Client: The target is bacterial Darcynin: MSTEPQTMTLFMLVRTTPAWLALAPKDRFAFFDAHIDPLLAAQPAVKLRFYDAEFYDARVSDVLVWETADQAAYRAIVEGLRETPFWDHYFHIVDIIPAIENAYADHYDAKLIGAAA

My starting design is this antibody Fv: VH: EVKLEESGGGLVQPGGSMKLSCAASGFKVSEKTFDWVRQSPEKGLEWVAEIMKEKLGGAIHYAESVKGRFTVSRDDSKSSVYLQMNSLRAEDTGIYYCSGGYLQYWGQGTLVTVSA VL: QVVLTQSPGIMSASPGEKVTITCSASSSRYLIYWFQQKPGTSPKLWIYSTNMLSSGVPARFRGSGSGTSYSLTISRMEAEDAATYYCQQNGDNYVTFGGGTKLEIK

Predicted starting complex, target first:
Amino acid sequence: MSTEPQTMTLFMLVRTTPAWLALAPKDRFAFFDAHIDPLLAAQPAVKLRFYDAEFYDARVSDVLVWETADQAAYRAIVEGLRETPFWDHYFHIVDIIPAIENAYADHYDAKLIGAAA
Amino acid sequence: EVKLEESGGGLVQPGGSMKLSCAASGFKVSEKTFDWVRQSPEKGLEWVAEIMKEKLGGAIHYAESVKGRFTVSRDDSKSSVYLQMNSLRAEDTGIYYCSGGYLQYWGQGTLVTVSA
Amino acid sequence: QVVLTQSPGIMSASPGEKVTITCSASSSRYLIYWFQQKPGTSPKLWIYSTNMLSSGVPARFRGSGSGTSYSLTISRMEAEDAATYYCQQNGDNYVTFGGGTKLEIK
């Protein structure tokens, strides 16, 4: 059994709310600068990628992809987000889907799905 | 933590020029948005200019009252933001604050007096 | 550009008294921010995003409002709350402040 921390990817599916859409762009930038960016800076073990999805899915406006081997760090960020208007005021949290890349292939020592040569 | 310190203020004649500096510590000046805000007894707090962080394109905006006379710049190698003020007028008199992070962090201010 | 009008310009309150300072915006859709400034010091961001208290701000402060009408409320005035309070809003390429409200302790 490996003793190394396992990297996990968490797909946070969100939808913007009327409250968010009513904000001027600078207010949106100021919100991230004041409340979101400090949460990320406090947990450098967690990577975030932010994807626009509104062109492809009417239910979900954005996908936040969190990647970390440190689950306590991820949970600290989420607890912080829940204490800001991010959570269910500016963004409705549609779902959070935790996943492990290629866990099936690793278990059977098989070729990685989607891997290039 | 974050510390901002303005300098370069003083007495200047109408029509003169002056350059204010804002030394920042705790982050690169290209990674934050900075604003210049001035204060006088007559007008209270008055926004002057803004330079957006590089990730947002680094756009620069000016209040109409200073447009064409004032120029904002920054220099990462010196950890500083600057306000070049030209064609100064009596109504430009006030305490000039450097503020960062969308007005979250403020320096102590530097006094600019425009008087004959 | 959006104009912010604060009321009152100056007021006094006794310790323990409820205080309400208002800020009216010339058009809607804006959040506002509140700053506290004491003589000889720089302004401090006091309330973000209409109703979020900055770190270290006492729980007796409350921000509220929407559309064109906003307020800062102190549930029970304390001597340390004497200061000038400014509201502020962001435009796309500009920033405006209210004229300020000087709050004095009786």
């Amino acid at each position: 059994m490996s003793t190394e921390p396992q990297t996990m990817t968490l797909f946070m599916l969100v939808r913007t709310t009327p409250a968010w859409l009513a904000l001027a762009p600078k207010d949106r930038f100021a919100f991230f600068d004041a409340h979101i960016d400090p949460l990320l800076a406090a947990q450098p073990a967690v990577k975030l990628r932010f994807y626009d999805a509104e062109f492809y899915d009417a239910r979900v406006s954005d996908v936040l992809v969190w990647e970390t081997a440190d689950q306590a760090a991820y949970r600290a960020i989420v607890e912080g987000l829940r204490e800001t208007p991010f959570w269910d005021h500016y963004f409705h949290i549609v779902d959070i889907i935790p996943a492990i890349e290629n866990a099936y292939a690793d278990h059977y020592d098989a070729k990685l799905i989607g891997a290039a040569a | 933590e974050v510390k901002l310190e303005e300098s370069g203020g003083g007495l200047v004649q109408p029509g003169g020029s002056m350059k204010l500096s804002c030394a920042a510590s705790g982050f690169k000046v290209s990674e934050k948005t900075f604003d210049w805000v001035r204060q006088s007894p007559e007008k209270g707090l008055e926004w002057v200019a803004e330079i957006m962080k590089e990730k947002l394109g680094g756009a620069i905006h000016y209040a109409e009252s200073v447009k064409g006379r004032f120029t904002v710049s920054r220099d990462d190698s010196k950890s500083s933001v600057y306000l070049q003020m030209n064609s100064l007028r009596a109504e430009d008199t006030g305490i000039y604050y450097c503020s960062g992070g969308y007005l979250q962090y403020w320096g102590q201010g530097t006094l600019v007096t425009v008087s004959a | 550009q959006v104009v912010l009008t604060q009321s009152p310009g100056i007021m006094s309150a006794s310790p323990g008294e409820k205080v309400t300072i208002t800020c009216s915006a010339s058009s809607s859709r804006y959040l506002i921010y509140w700053f506290q400034q004491k003589p000889g010091t720089s302004p401090k961001l006091w309330i973000y995003s209409t109703n979020m208290l900055s770190s270290g701000v006492p729980a007796r402060f409350r921000g509220s409002g929407s559309g064109t009408s906003y307020s800062l409320t102190i549930s029970r005035m304390e001597a340390e709350d004497a200061a000038t309070y400014y509201c502020q809003q962001n435009g796309d390429n500009y920033v405006t402040f209210g004229g300020g409200t000087k709050l004095e302790i009786k």

How does it sit?

Consultant: Every structure and binding outcome here is a computer prediction, not a measurement. Numbering runs sequentially along each chain, and antibody residues are marked heavy or light.

The Fv lies along a Darcynin helix. Target Lys26 forms a salt bridge with heavy Glu50 and hydrogen bonds with the backbones of light Gly91 and Tyr94. Heavy Tyr102 rests against target Lys26, Phe29, Ala30 and Asp33. Light Leu31 covers target Leu23 and Asp27, while light Met52 reaches target His35 and Pro85.

Client: What happens in the first trial, with heavy p.Glu50Gln and p.Gly101Asn plus light p.Leu31Asn and p.Tyr48Phe?

Consultant: The set is predicted to be very harmful, so the start remains the working design. No reliable pose emerges. Removing the charge facing target Lys26 and the hydrophobic cover on Leu23 could both matter, but no mutation can be singled out.

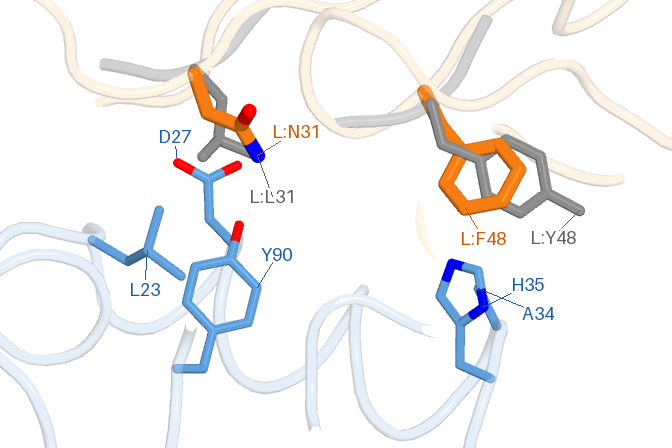
Light p.Tyr48Phe and p.Leu31Asn near target Leu23, Asp27, Ala34 and His35, with old side chains gray, new ones orange and target residues blue. The close-ups each come from a single predicted structure, whose polar contacts are dashed; the description keeps to bonds found in a majority of the models.

Client: And heavy p.Gln104Asn with light p.Arg29Lys and p.Leu31Val?

Consultant: They look harmless but bring no gain, and are dropped. Valine keeps leucine's contacts, and light position 29 has no stable partner either way. Heavy Asn104 loses glutamine's contacts with target Asp33 and Ala34, perhaps offset by gains elsewhere, including a hydrogen bond from light Ser49 to target Tyr90.

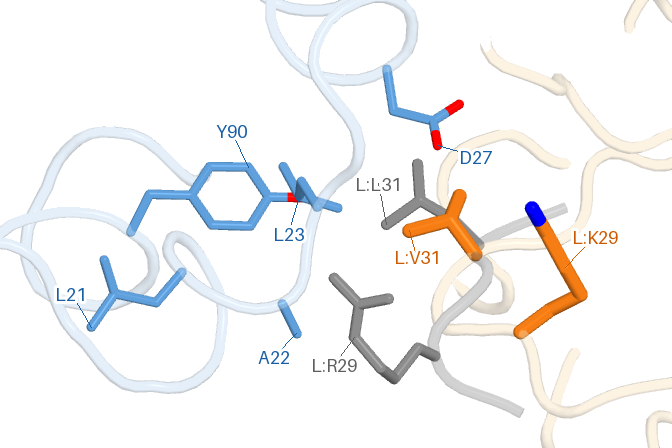
Light p.Leu31Val and p.Arg29Lys with target Ala22, Leu23 and Asp27.

Client: What about light p.Met52Trp, in CDR-L2?

Consultant: It is predicted to be helpful and joins the working design. Packing shifts from target His35 and Pro85 to Thr84 and Pro85, where the broad indole plausibly suits the proline ring. Light Tyr48 also reaches that proline, and light Ser49 bonds to target Tyr90, though heavy Lys53 loses its salt bridge to target Asp37.

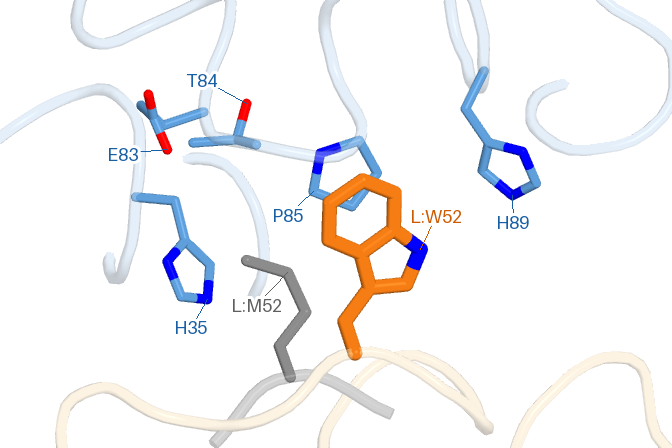
Light p.Met52Trp beside target His35, Thr84 and Pro85.

Client: How does heavy p.Glu50Ser fare with light p.Leu31Asn, p.Asn90Phe and p.Gly91Pro?

Consultant: This trial comes out harmful and is discarded. Target Lys26 loses its salt bridge and its bonds to the CDR-L3 backbone. Light Asn31 bonds to target Asp27 but leaves Leu23, while light Phe90 cannot keep asparagine's bond to Asp27. Disturbing the lysine's surroundings is a likely cost.

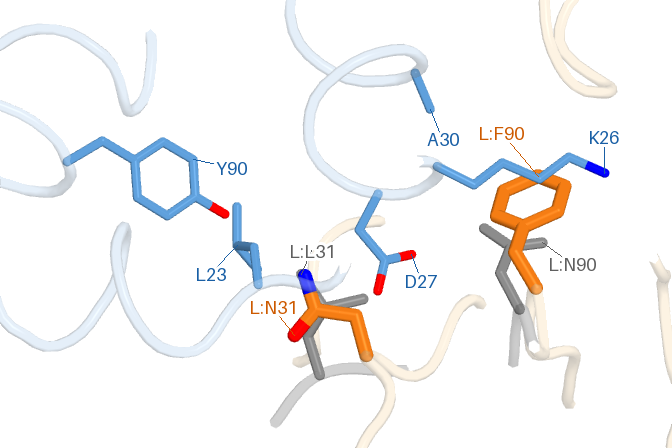
Light p.Leu31Asn and p.Asn90Phe near target Leu23, Lys26 and Asp27.

Client: And light p.Asp92Glu, in CDR-L3?

Consultant: Harmless, by the prediction, but not adopted. Aspartate only grazes target Ala24, Pro25 and Lys26, and the longer glutamate merely brushes Lys26 without forming a salt bridge.

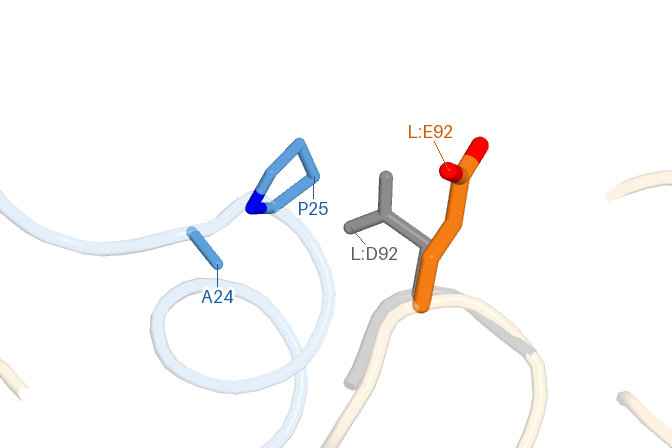
Light p.Asp92Glu beside target Ala24 and Pro25.

Client: What does light p.Leu31Tyr do in CDR-L1?

Consultant: It is predicted to be very harmful, so leucine stays. Leucine fits against target Leu23 and Asp27, whereas the tyrosine variant cannot be placed with confidence. Since valine seems tolerated, the ring may simply be too large.

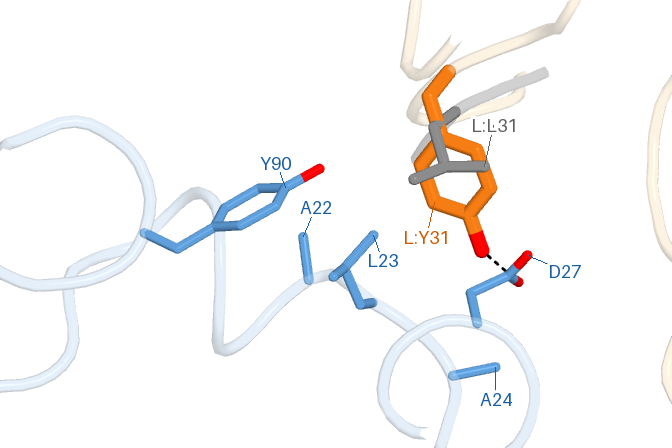
Light p.Leu31Tyr near target Leu23, Asp27 and Tyr90.

Client: Suppose heavy p.Glu50Asp and p.Tyr102Met come with light p.Ser49Phe?

Consultant: Together they appear harmless, leaving the working design unchanged. The shorter acid still pairs with target Lys26, now joined by heavy Asp35. Methionine keeps most of tyrosine's packing but misses target Asp33. Light Phe49 trades the bond to target Tyr90 for packing against Ala30, Phe31, Ala34 and His35. Gains and losses may cancel.

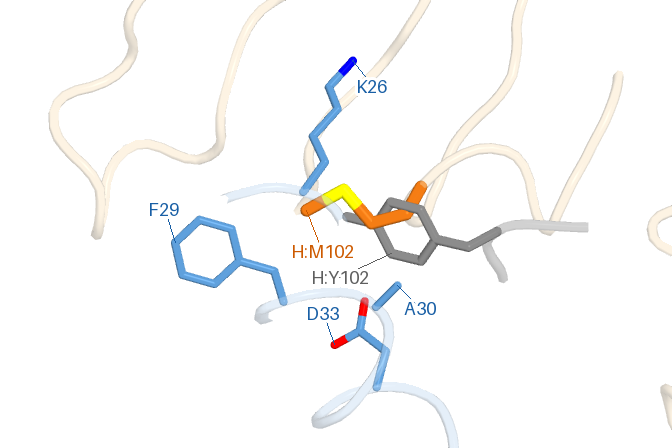
Heavy p.Tyr102Met against target Lys26, Phe29, Ala30 and Asp33.

Client: What about light p.Trp52Val?

Consultant: That mutation is predicted to be harmful, and tryptophan is retained. Valine gives up target Thr84 and Pro85 and only skims His35. Light Tyr48 and Ser49 also lose their respective contacts with target Pro85 and Tyr90, suggesting that a large side chain steadies this whole patch.

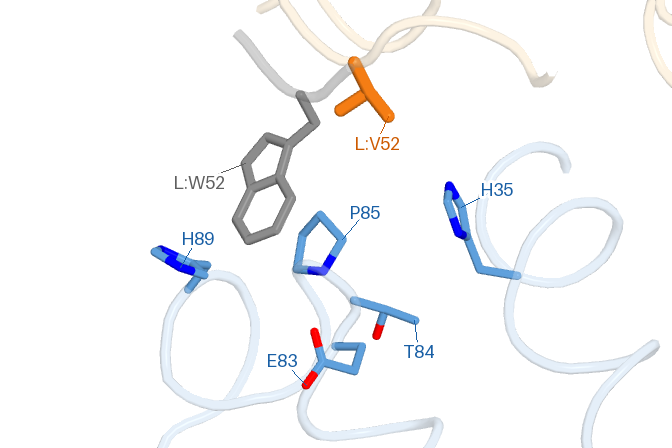
Light p.Trp52Val near target His35, Thr84 and Pro85.

Client: And light p.Tyr94Gly, in CDR-L3?

Consultant: The computed effect is harmful, so tyrosine stays. The backbones at light positions 94 and 91 both stop bonding to target Lys26. Glycine has the same backbone groups, but its flexibility probably loosens the loop that presents them.

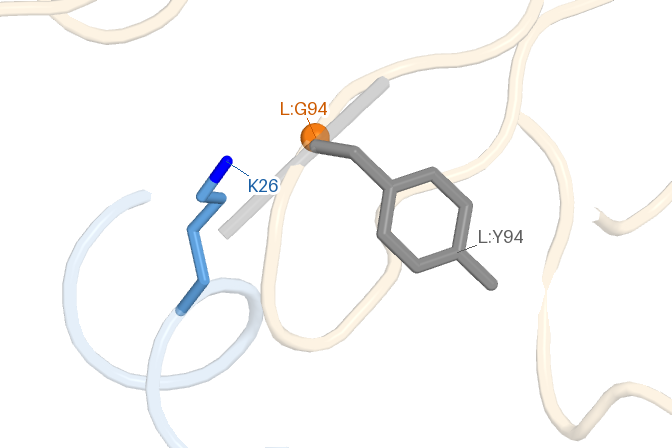
Light p.Tyr94Gly beside target Lys26.

Client: How does heavy p.Tyr102Ile fare in CDR-H3?

Consultant: It is predicted to be very harmful and is rejected. Isoleucine still touches target Lys26, Phe29 and Ala30 but not Asp33, and heavy Lys32 switches from that aspartate to target Asp37. The methionine variant also loses those Asp33 contacts, albeit alongside other mutations, so contacts don't fully explain the drop. Isoleucine's branching near the backbone may fit poorly.

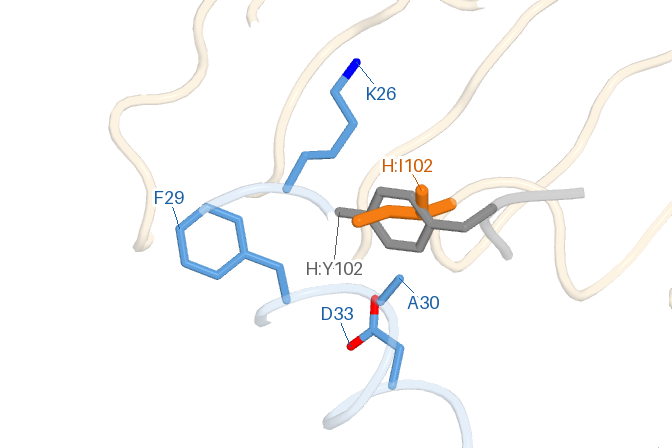
Heavy p.Tyr102Ile against target Lys26, Phe29, Ala30 and Asp33.

Client: What about p.Lys53Arg, p.Gly101Asn, p.Tyr102Phe and p.Gln104Asn, all heavy?

Consultant: The prediction finds them helpful, and all are carried forward. Arg53 keeps the salt bridge that lysine now makes with target Asp33 and adds packing. Where glycine hardly reaches, Asn101 lies against that aspartate and bonds to its backbone. Phe102 preserves tyrosine's contacts, suggesting the hydroxyl is dispensable. Asn104 still touches target Ala34, though it and heavy Lys32 let go of Asp33. Closer packing around that aspartate may explain the gain, but the credit belongs to the group.

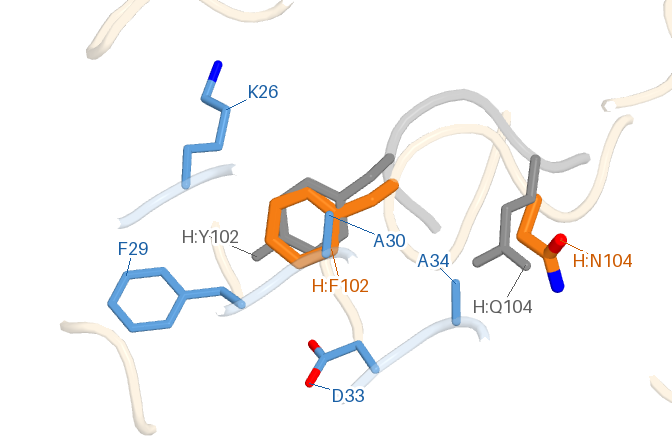
Heavy p.Tyr102Phe and p.Gln104Asn along target Phe29, Ala30, Asp33 and Ala34.

Client: And heavy p.Arg53Asn with light p.Leu31Ala, p.Tyr33Arg and p.Tyr48Phe?

Consultant: This combination is predicted to be very harmful and is set aside. Without a dependable pose, causes are guesses. Asparagine cannot form the salt bridge to target Asp33, alanine offers Leu23 less surface, and the tyrosine that bonds to target Asp27 is gone.

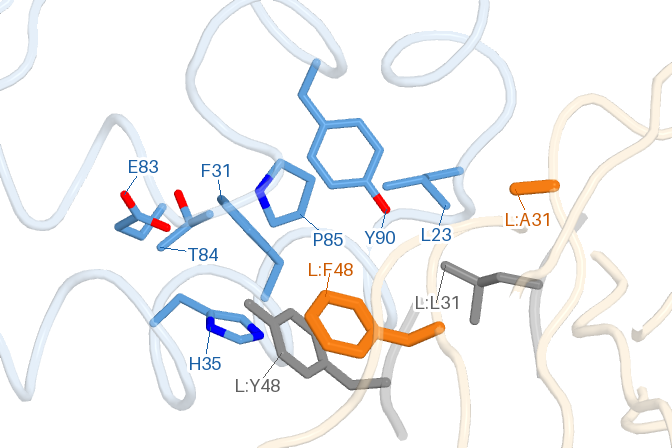
Light p.Tyr48Phe and p.Leu31Ala with target Leu23, Phe31, His35 and Pro85.

Client: What follows from heavy p.Arg53Tyr and p.Tyr105Trp with light p.Gly91Arg?

Consultant: A very harmful result is predicted, so the working design stands. The pose is again uncertain. Tyrosine removes a charge facing target Asp33, and arginine could crowd and repel target Lys26. Heavy Tyr105 only grazes target Pro38, so its replacement is hard to judge.

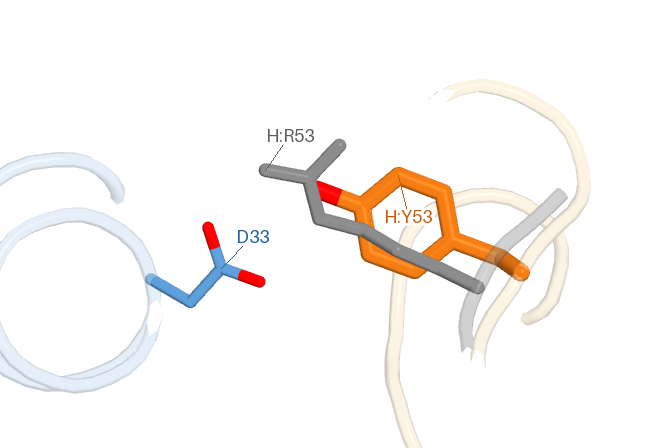
Heavy p.Arg53Tyr near target Asp33, with the variant laid onto the earlier design's pose.

Client: What about light p.Arg29Lys alone?

Consultant: It is computed to be harmless, with no benefit, and is not kept. Neither side chain at this CDR-L1 position holds a lasting contact with Darcynin.

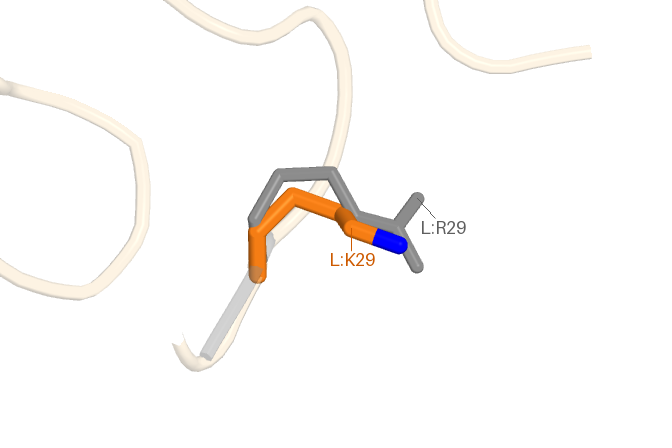
Light p.Arg29Lys, with no target residue close enough to draw.

Client: And heavy p.Lys55Ser with light p.Leu31Val and p.Ile32Met?

Consultant: They are predicted to be helpful and enter the working design. Valine covers target Leu23 and Asp27 as leucine does, and the other two positions make no stable target contact before or after. Light Ser49 gains packing against target Tyr90, but the contacts don't clearly explain the improvement.

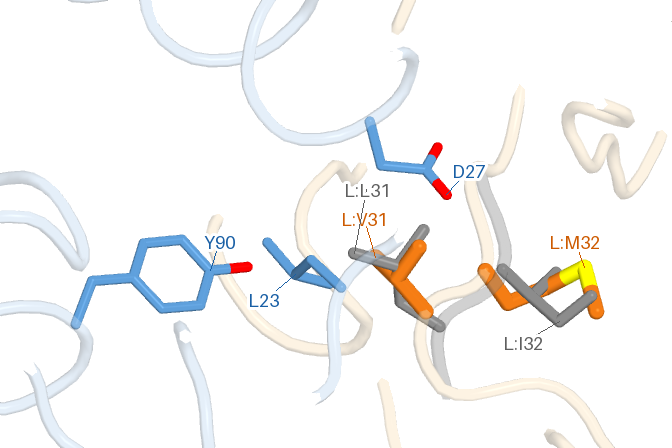
Light p.Leu31Val and p.Ile32Met near target Leu23, Asp27 and Tyr90.

Client: Which design is best overall?

Consultant: The one just reached: VH: EVKLEESGGGLVQPGGSMKLSCAASGFKVSEKTFDWVRQSPEKGLEWVAEIMRESLGGAIHYAESVKGRFTVSRDDSKSSVYLQMNSLRAEDTGIYYCSGNFLNYWGQGTLVTVSA VL: QVVLTQSPGIMSASPGEKVTITCSASSSRYVMYWFQQKPGTSPKLWIYSTNWLSSGVPARFRGSGSGTSYSLTISRMEAEDAATYYCQQNGDNYVTFGGGTKLEIK

It carries heavy p.Lys53Arg, p.Lys55Ser, p.Gly101Asn, p.Tyr102Phe and p.Gln104Asn, with light p.Leu31Val, p.Ile32Met and p.Met52Trp. Its predicted binding is far better than the start's, and its interface is confidently modelled.

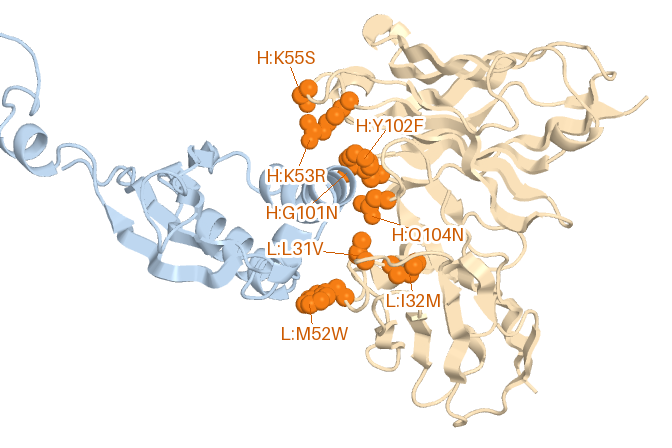
The whole final complex, with Darcynin pale blue, the antibody pale orange and side chains that differ from the start as orange spheres.

Client: So what does Darcynin want from a binder?

Consultant: The predictions favor partners for the helix's charged residues. Target Lys26 suits an acid at heavy 50 and the backbone of light Gly91 and Tyr94. Target Asp27 takes hydrogen bonds from light Tyr33 and Asn90, and target Asp33 pairs with heavy Arg53 and Asn101.

For packing, they favor an aromatic ring at heavy 102, a modest aliphatic side chain at light 31, and tryptophan at light 52 against the target's Pro85 loop. They argue against isoleucine at heavy 102, tyrosine at light 31, valine at light 52 and glycine at light 94. Stripping the charges at heavy 50 or 53 also looks unfavorable, though that evidence comes only from combined mutations.